# Designing a minibinder against a NUDIX domain-containing protein

Target, a NUDIX domain-containing protein from the Terrabacteria group: MRLLAEIHRHAGVNPRGRAVTREAVRSVIWRGSELLLLYSRRDGTYKFPGGGVDAGESHVQALARELREECGAELIEVLGPLGRVVEYALPKETDFDVFCMTSYYYFCSIESELGAQDLKGYELDLGLEPRWLKAEEAIAVNEQALASGTAPSWTRRETTVLKLLRDRLQKTGS

Starting minibinder, 81 residues: MSAAFDLDRELRLFFAQLDELKRRPRVRKVEVDVFPNKNPDRVYIEFGFTLEDGTYVILTILALRSEAERVIELVKRRALR

This is the structural model for those sequences.
């Protein structure tokens, strides 16, 4: 899968050190000129639907589960990869050198009707709400949250991907 | 006694990361965003580098607010050479 971006969160993070690693899948779903995104009421930010890949799951299984849980959405098809983003940060554990998150972004199609969410624990705390909106609108909201200094650490990753999608549409005559 | 903020250390660590980046395809474009830190005397500076192969790389440094313009200028100059 094509590498879209690398994000180094801190000076001196060593990507070749002893790593704690995580993988996540994220969905890019268009309806006309609008994306399906999740608004966090707690943080005032947008993110793509998705999350960590559980033990024994394929990427398709993880996408289907996350879409159902976070959006009440039924996955029809994974249409193809957008690409991956890699993030390097300082680990919480002192016996590791780096935390490495790889987020795999896929274009997806879903059934037209959204059902009920099934949010659990941390997702409930975030107050996630599915919304359809243009990439530019989500970028503006996220950039305001980043500028205030209170945005969650993942907001830059999501905003970077939103900008890539916006710029592709402009170049192709959307 | 807690350690004081050391801009020289932050610069050394950041430029080591930048030097590694420069072993890859040439940097075509540099974008800069400055964001607040909890300490009002400090800022985060995020440098977005577009490489000739289209890859986007963000490197981040914590810097003194009073030094931010100088740091931005130093990084842009070194990245584009």
């Amino acid at each position: 899968m094509r590498l879209l971006a690398e994000i180094h969160r801190h000076a001196g993070v060593n990507p070749r050190g002893r790593a704690v690693t995580r993988e996540a899948v994220r969905s890019v779903i268009w309806r006309g000129s609008e994306l399906l995104l999740l608004y966090s009421r707690r943080d005032g930010t947008y993110k793509f639907p998705g999350g960590g890949v559980d033990a024994g799951e394929s990427h398709v299984q993880a996408l289907a589960r996350e879409l159902r849980e976070e959006c009440g959405a039924e996955l029809i098809e994974v249409l193809g990869p957008l690409g991956r983003v890699v993030e390097y940060a300082l680990p919480k554990e002192t016996d590791f050198d780096v935390f490495c998150m790889t987020s795999y972004y896929y274009f997806c199609s879903i059934e037209s009707e959204l059902g009920a969410q099934d949010l659990k624990g941390y997702e409930l705390d975030l107050g996630l709400e599915p919304r359809w909106l243009k990439a530019e609108e989500a970028i503006a909201v996220n950039e305001q949250a980043l500028a205030s200094g209170t945005a969650p650490s993942w907001t830059r990753r999501e905003t970077t991907v939103l900008k890539l999608l916006r710029d592709r549409l402009q170049k192709t005559g959307s | 006694m807690s350690a004081a903020f050391d801009l020289d250390r932050e610069l050394r660590l950041f430029f080591a990361q930048l030097d590694e980046l420069k072993r890859r395809p040439r940097v075509r474009k540099v974008e800069v965003d400055v964001f607040p830190n909890k300490n009002p005397d400090r800022v985060y500076i995020e440098f977005g580098f577009t490489l000739e192969d289209g890859t986007y790389v963000i490197l981040t440094i914590l810097a003194l607010r009073s030094e931010a313009e100088r740091v931005i200028e130093l990084v842009k100059r070194r990245a584009l050479r």

The site comprised the target's Ala5–His8 strand, its flanking loops, and a mostly helical patch including Leu146, Ala147, Arg156 and Thr160. The binder's third strand paired with the target's strand through backbone hydrogen bonds, while its first helix lay against the target's His10–Gly12 loop.

All structures and effects on binding were computed rather than measured. Each design was made from, and compared with, the best design so far.

## 1. E46D

Glu46, on the binder's second strand, formed a salt bridge with the target's Arg156. Shortening it to aspartate produced no net change in predicted binding, and the starting design stayed. Asp46 kept the bridge, so either acid apparently could reach, although the binder's Ile58 lost contact with that arginine.

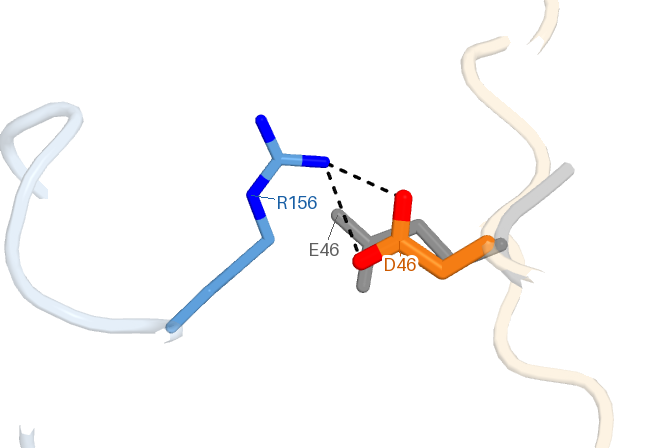
E46D beside the target's Arg156, with the old side chain gray, the new one orange and target residues blue. These views use one predicted model apiece and draw its polar contacts as dashes; a bond that most other predictions lack is treated as absent in the text.

## 2. Y56W

Tyr56, on the binder's third strand, made backbone hydrogen bonds with the target's Leu4 and Glu6 and rested against Ala5 and Thr160. With tryptophan, the modelled grip was looser, and tyrosine stayed. Trp56 preserved those contacts and also reached the target's Lys163 and Leu164. The larger ring may have fitted awkwardly, though the contacts did not show why.

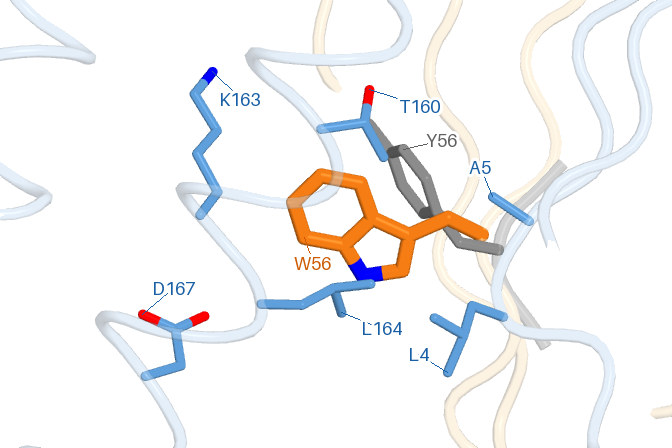
Y56W with the target's Leu4, Ala5, Thr160, Lys163, Leu164 and Asp167.

## 3. Q17H

Gln17, in the binder's first helix, hydrogen-bonded to the backbone of the target's His10 and touched Ala11. Histidine was harmful to predicted binding and was dropped. It still touched Ala11 but bonded to the target's Val13 backbone instead, while the binder's Thr60 lost contacts with the target's His8, Arg9 and Ala11. The stiffer side chain may have shifted the loop.

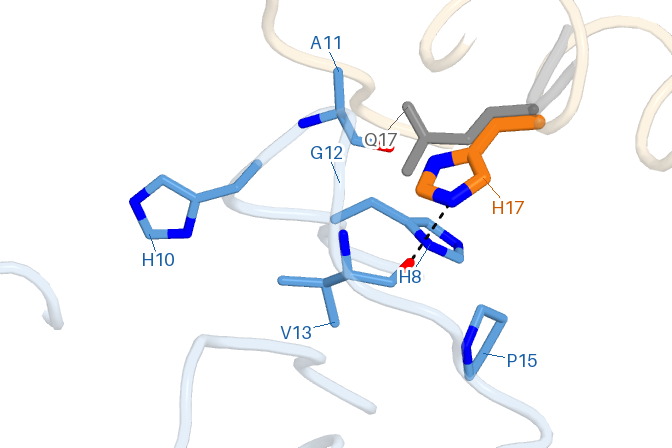
Q17H with the target's His8, His10, Ala11, Gly12, Val13 and Pro15.

## 4. L59M

Leu59, on the binder's third strand, lay against the target's His8. Methionine made the binder bind worse in the model and was discarded. The His8 contact survived, but neighbouring Thr60 on the binder lost the same contacts as in design 3. Branched leucine perhaps steadied this end of the strand better than flexible methionine.

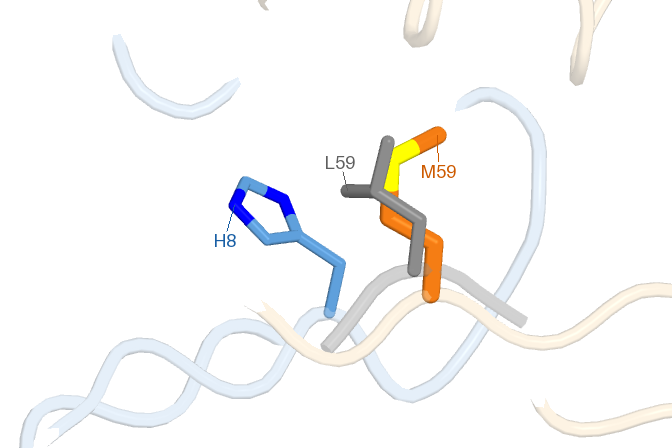
L59M beside the target's His8.

## 5. I58V

The binder's Ile58 paired its backbone with the target's Glu6 and His8, and its side chain met Ile7 and Arg156. With valine, the binder was expected to bind worse, so isoleucine stayed. Val58 kept the pairing and the Ile7 contact but missed Arg156, suggesting that one carbon fewer left the space underfilled.

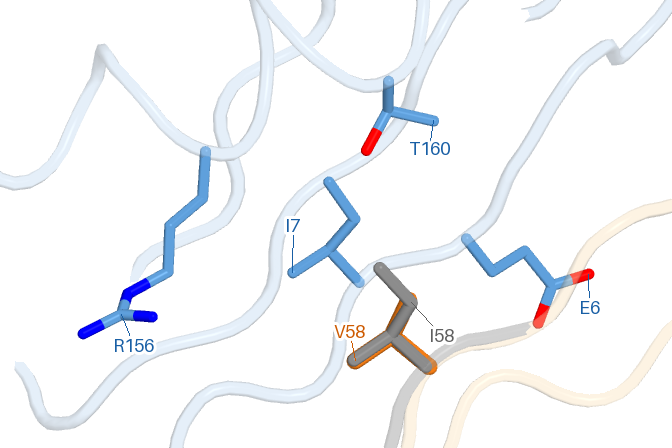
I58V with the target's Glu6, Ile7, Arg156 and Thr160.

## 6. L74E

Leu74, in the binder's second helix, had no persistent contact with the target. The glutamate variant was essentially unchanged in predicted binding and was not adopted. Glu74 also stayed clear of the target, which probably explained why a new charge mattered so little.

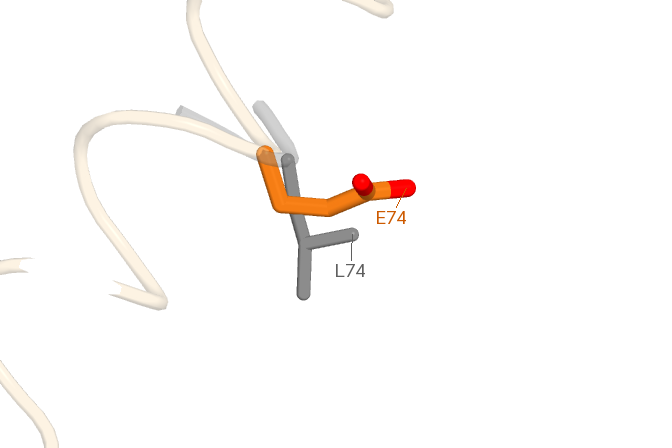
L74E, with no target residue close enough to be drawn.

## 7. T55L

Thr55, on the binder's third strand, touched the target's Leu3. Introducing leucine produced a gain in predicted binding, and this became the best design so far. Leu55 contacted both Leu3 and Ala5 of the target. A longer, nonpolar side chain presumably covered these hydrophobic residues better than small, polar threonine.

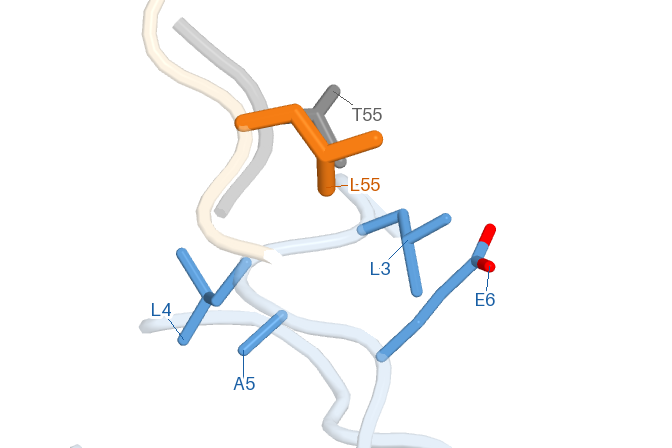
T55L with the target's Leu3, Leu4, Ala5 and Glu6.

## 8. E10D

Glu10, in the binder's first helix, only grazed the target's Ala11. The aspartate variant's computed grip was looser than that of the T55L design, which stayed. Asp10 also grazed Ala11, but the binder's Leu13 lost its Ala11 contact and Gln17 its hydrogen bonds to the target's His10 and Gly12. Aspartate, a poorer helix former, may have unsettled this helix.

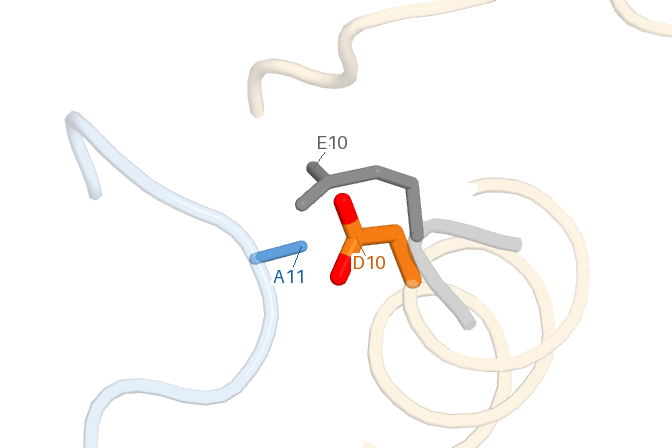
E10D beside the target's Ala11.

## 9. I58T

The binder's Ile58, lying against the target's Ile7 and Arg156, was replaced with threonine. This was harmful to modelled binding and was not kept. The backbone pairing held, but both side-chain contacts vanished, as did a salt bridge from the binder's Asp33 to Arg156. The binder's Phe35 gained contact with that arginine, yet threonine seemed too small and polar for the spot.

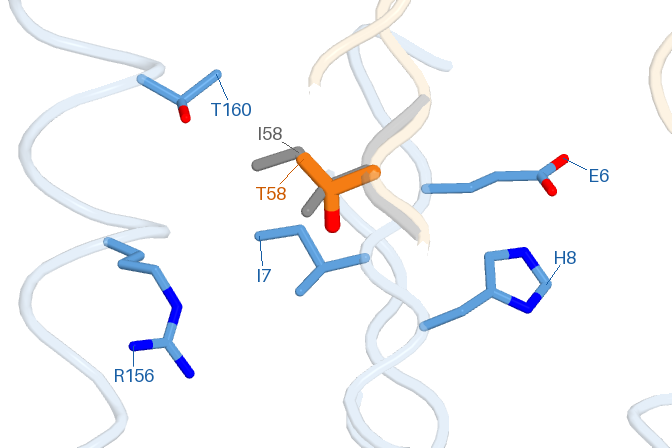
I58T with the target's Glu6, Ile7, His8, Arg156 and Thr160.

## 10. E46A

The binder's Glu46, which leaned on the target's Arg156 and paired with its charge, became alanine. The binder was predicted to bind about the same, and glutamate stayed. Ala46 touched Arg156 without a salt bridge. The binder's Asp33 and Phe35 gained contact with that arginine, and Pro36 with the target's Ala147, possibly compensating.

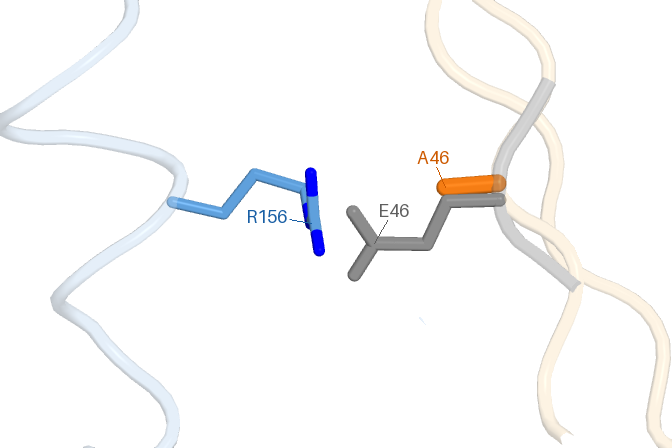
E46A beside the target's Arg156.

## 11. E20D

Glu20, in the binder's first helix, brushed the target's Arg16. With aspartate, expected binding was about the same, and the replacement was not adopted. Asp20 formed a salt bridge with Arg16, but such pairs often add little when water competes for both charges, which may have applied here.

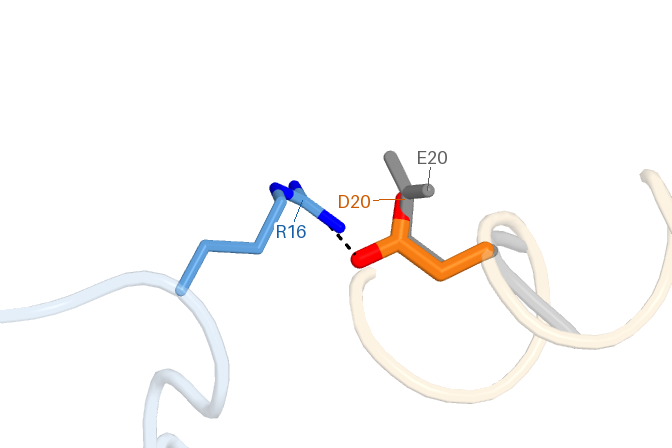
E20D beside the target's Arg16.

## 12. E46P

The binder's Glu46, salt-bridged to the target's Arg156, was replaced with proline. Predicted binding was impaired, and the variant was set aside. Pro46 scarcely reached Arg156, and the binder's Asp33 also lost its bridge to it. Since alanine had been tolerated, the likelier cause was proline's backbone, which lacks an amide hydrogen and suits strands poorly.

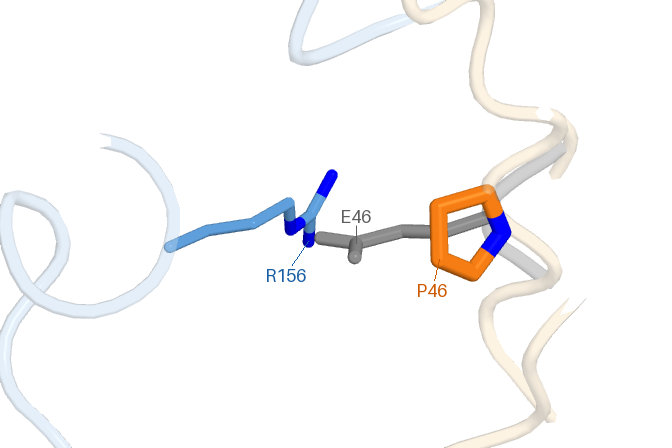
E46P beside the target's Arg156.

## 13. I58K

Lysine replaced the binder's Ile58, next to the target's Ile7 and Arg156. It produced a large loss in predicted binding and was discarded. Lys58 kept the strand pairing and Ile7 contact and hydrogen-bonded to the target's Thr160, but lost Arg156. The binder's Asp33 lost its salt bridge, and Thr60 its backbone bond to the target's Ala11. A positive charge in a partly hydrophobic space beside arginine was probably costly.

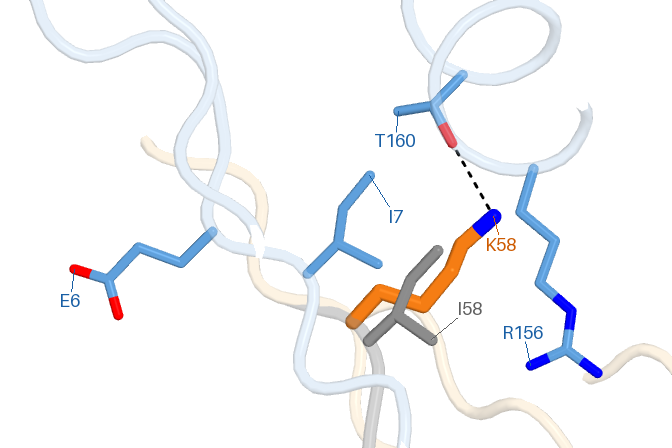
I58K with the target's Glu6, Ile7, Arg156 and Thr160.

## 14. L13V

Leu13, in the binder's first helix, sat against the target's Ala11 and Gly12. With valine, the modelled grip was much looser, so leucine stayed. Val13 only skimmed Gly12, and the binder's Gln17 lost its contacts with the target's His10, Ala11 and Gly12. Shorter and less suited to helices, valine likely failed to seat the helix against this loop.

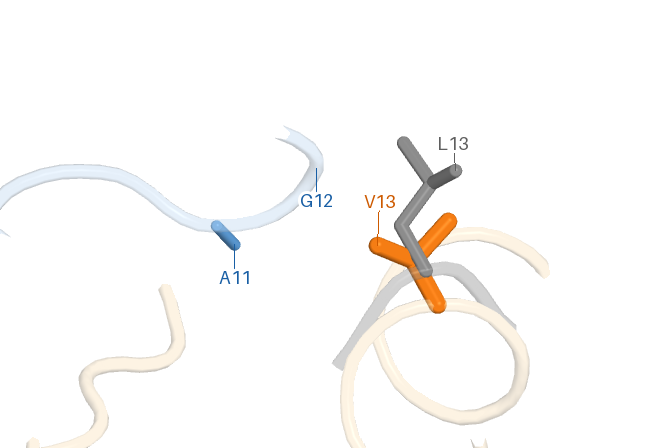
L13V with the target's Ala11 and Gly12.

## 15. F35R

Phe35, on the binder's first strand, made only glancing contact with the target's Leu146 and Ala147 in the T55L design. Arginine was beneficial for predicted binding, making T55L/F35R the best design so far. Arg35 settled against Leu146, while the binder's Asp33 and Pro36 gained contact with the target's Arg156 and Ala147, respectively. Arginine's flexible stem may have fitted more closely than a rigid ring, leaving its charge toward water.

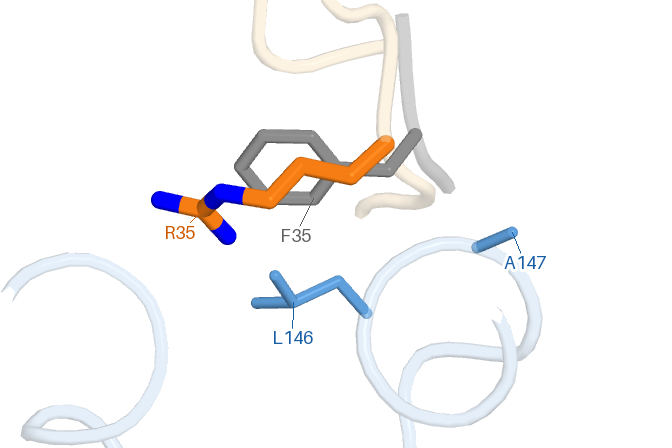
F35R with the target's Leu146 and Ala147.

## 16. V57T

Val57, on the binder's third strand, rested against the target's Glu6. Threonine made the binder bind worse in the model and was dropped. Thr57 only brushed the target's Glu6 and His8, and the binder's Tyr56 lost its backbone bond to the target's Leu4. Because the two side chains are similarly shaped, added polarity was the likely cause.

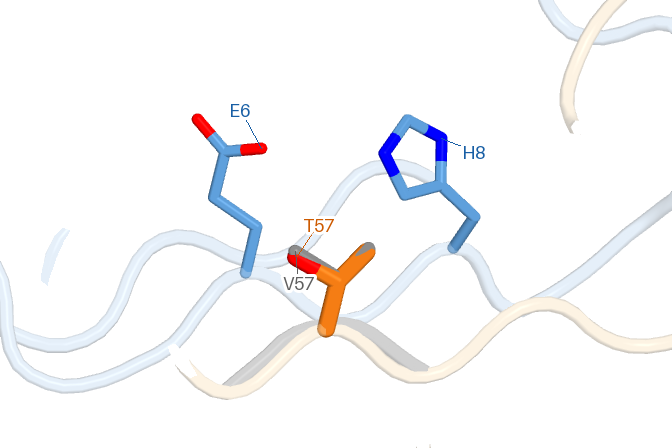
V57T with the target's Glu6 and His8.

## 17. E46P

Proline again replaced the binder's Glu46, partner of the target's Arg156, now in the T55L/F35R design. The variant was expected to bind worse and was not kept. Pro46 made no lasting target contact, and the binder's Pro36 left the target's Ala147, again consistent with a distorted strand.

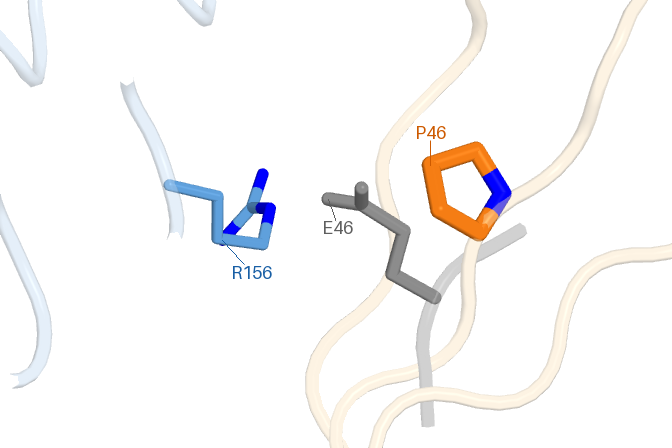
E46P beside the target's Arg156.

## 18. L55F

The binder's Leu55, covering the target's Leu3 and Ala5, became phenylalanine. Predicted binding was impaired, so leucine stayed. Phe55 touched everything from the target's Leu3 to Glu6, but the binder's Asp33 and Pro36 lost contact with the target's Arg156 and Ala147. The bulky ring may have tilted the binder away from the helical patch.

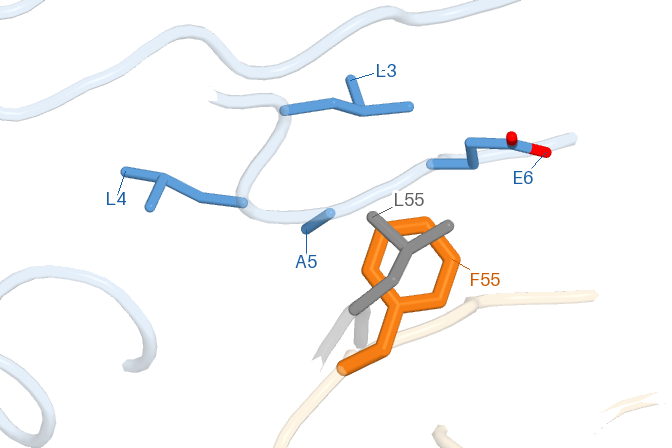
L55F with the target's Leu3, Leu4, Ala5 and Glu6.

## What the predictions favor

The best design overall was T55L/F35R, with a confidently modelled interface and far better predicted binding than the start.

Final sequence: MSAAFDLDRELRLFFAQLDELKRRPRVRKVEVDVRPNKNPDRVYIEFGFTLEDGLYVILTILALRSEAERVIELVKRRALR

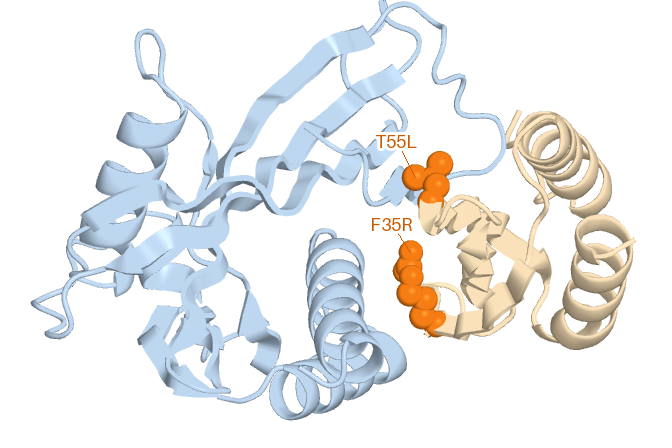
The final complex, with the target pale blue, the binder pale orange and the side chains that differ from the start as orange spheres.

The predictions favored a binder strand paired with the target's Leu4–Ala11 stretch, with Thr60 bonding at its far end. Along that strand they preferred Leu55 over the target's Leu3 and Ala5, then Tyr56, Val57 and Leu59, with hydrophobic Ile58 filling the space by the target's Ile7 and Arg156. On the binder's helix, Leu13 and Gln17 held the target's His10–Gly12 loop, apparently supported by Glu10. Beside the target's Leu146, arginine at binder position 35 outdid phenylalanine.

The salt bridge from binder position 46 appeared dispensable, and the replacements at 20 and 74 mattered little. The predictions argued most strongly against lysine at binder position 58 and valine at 13. They also disfavored smaller side chains at 58, threonine at 57, proline at 46, and bulkier rings at 55 or 56, even when those touched more of the target.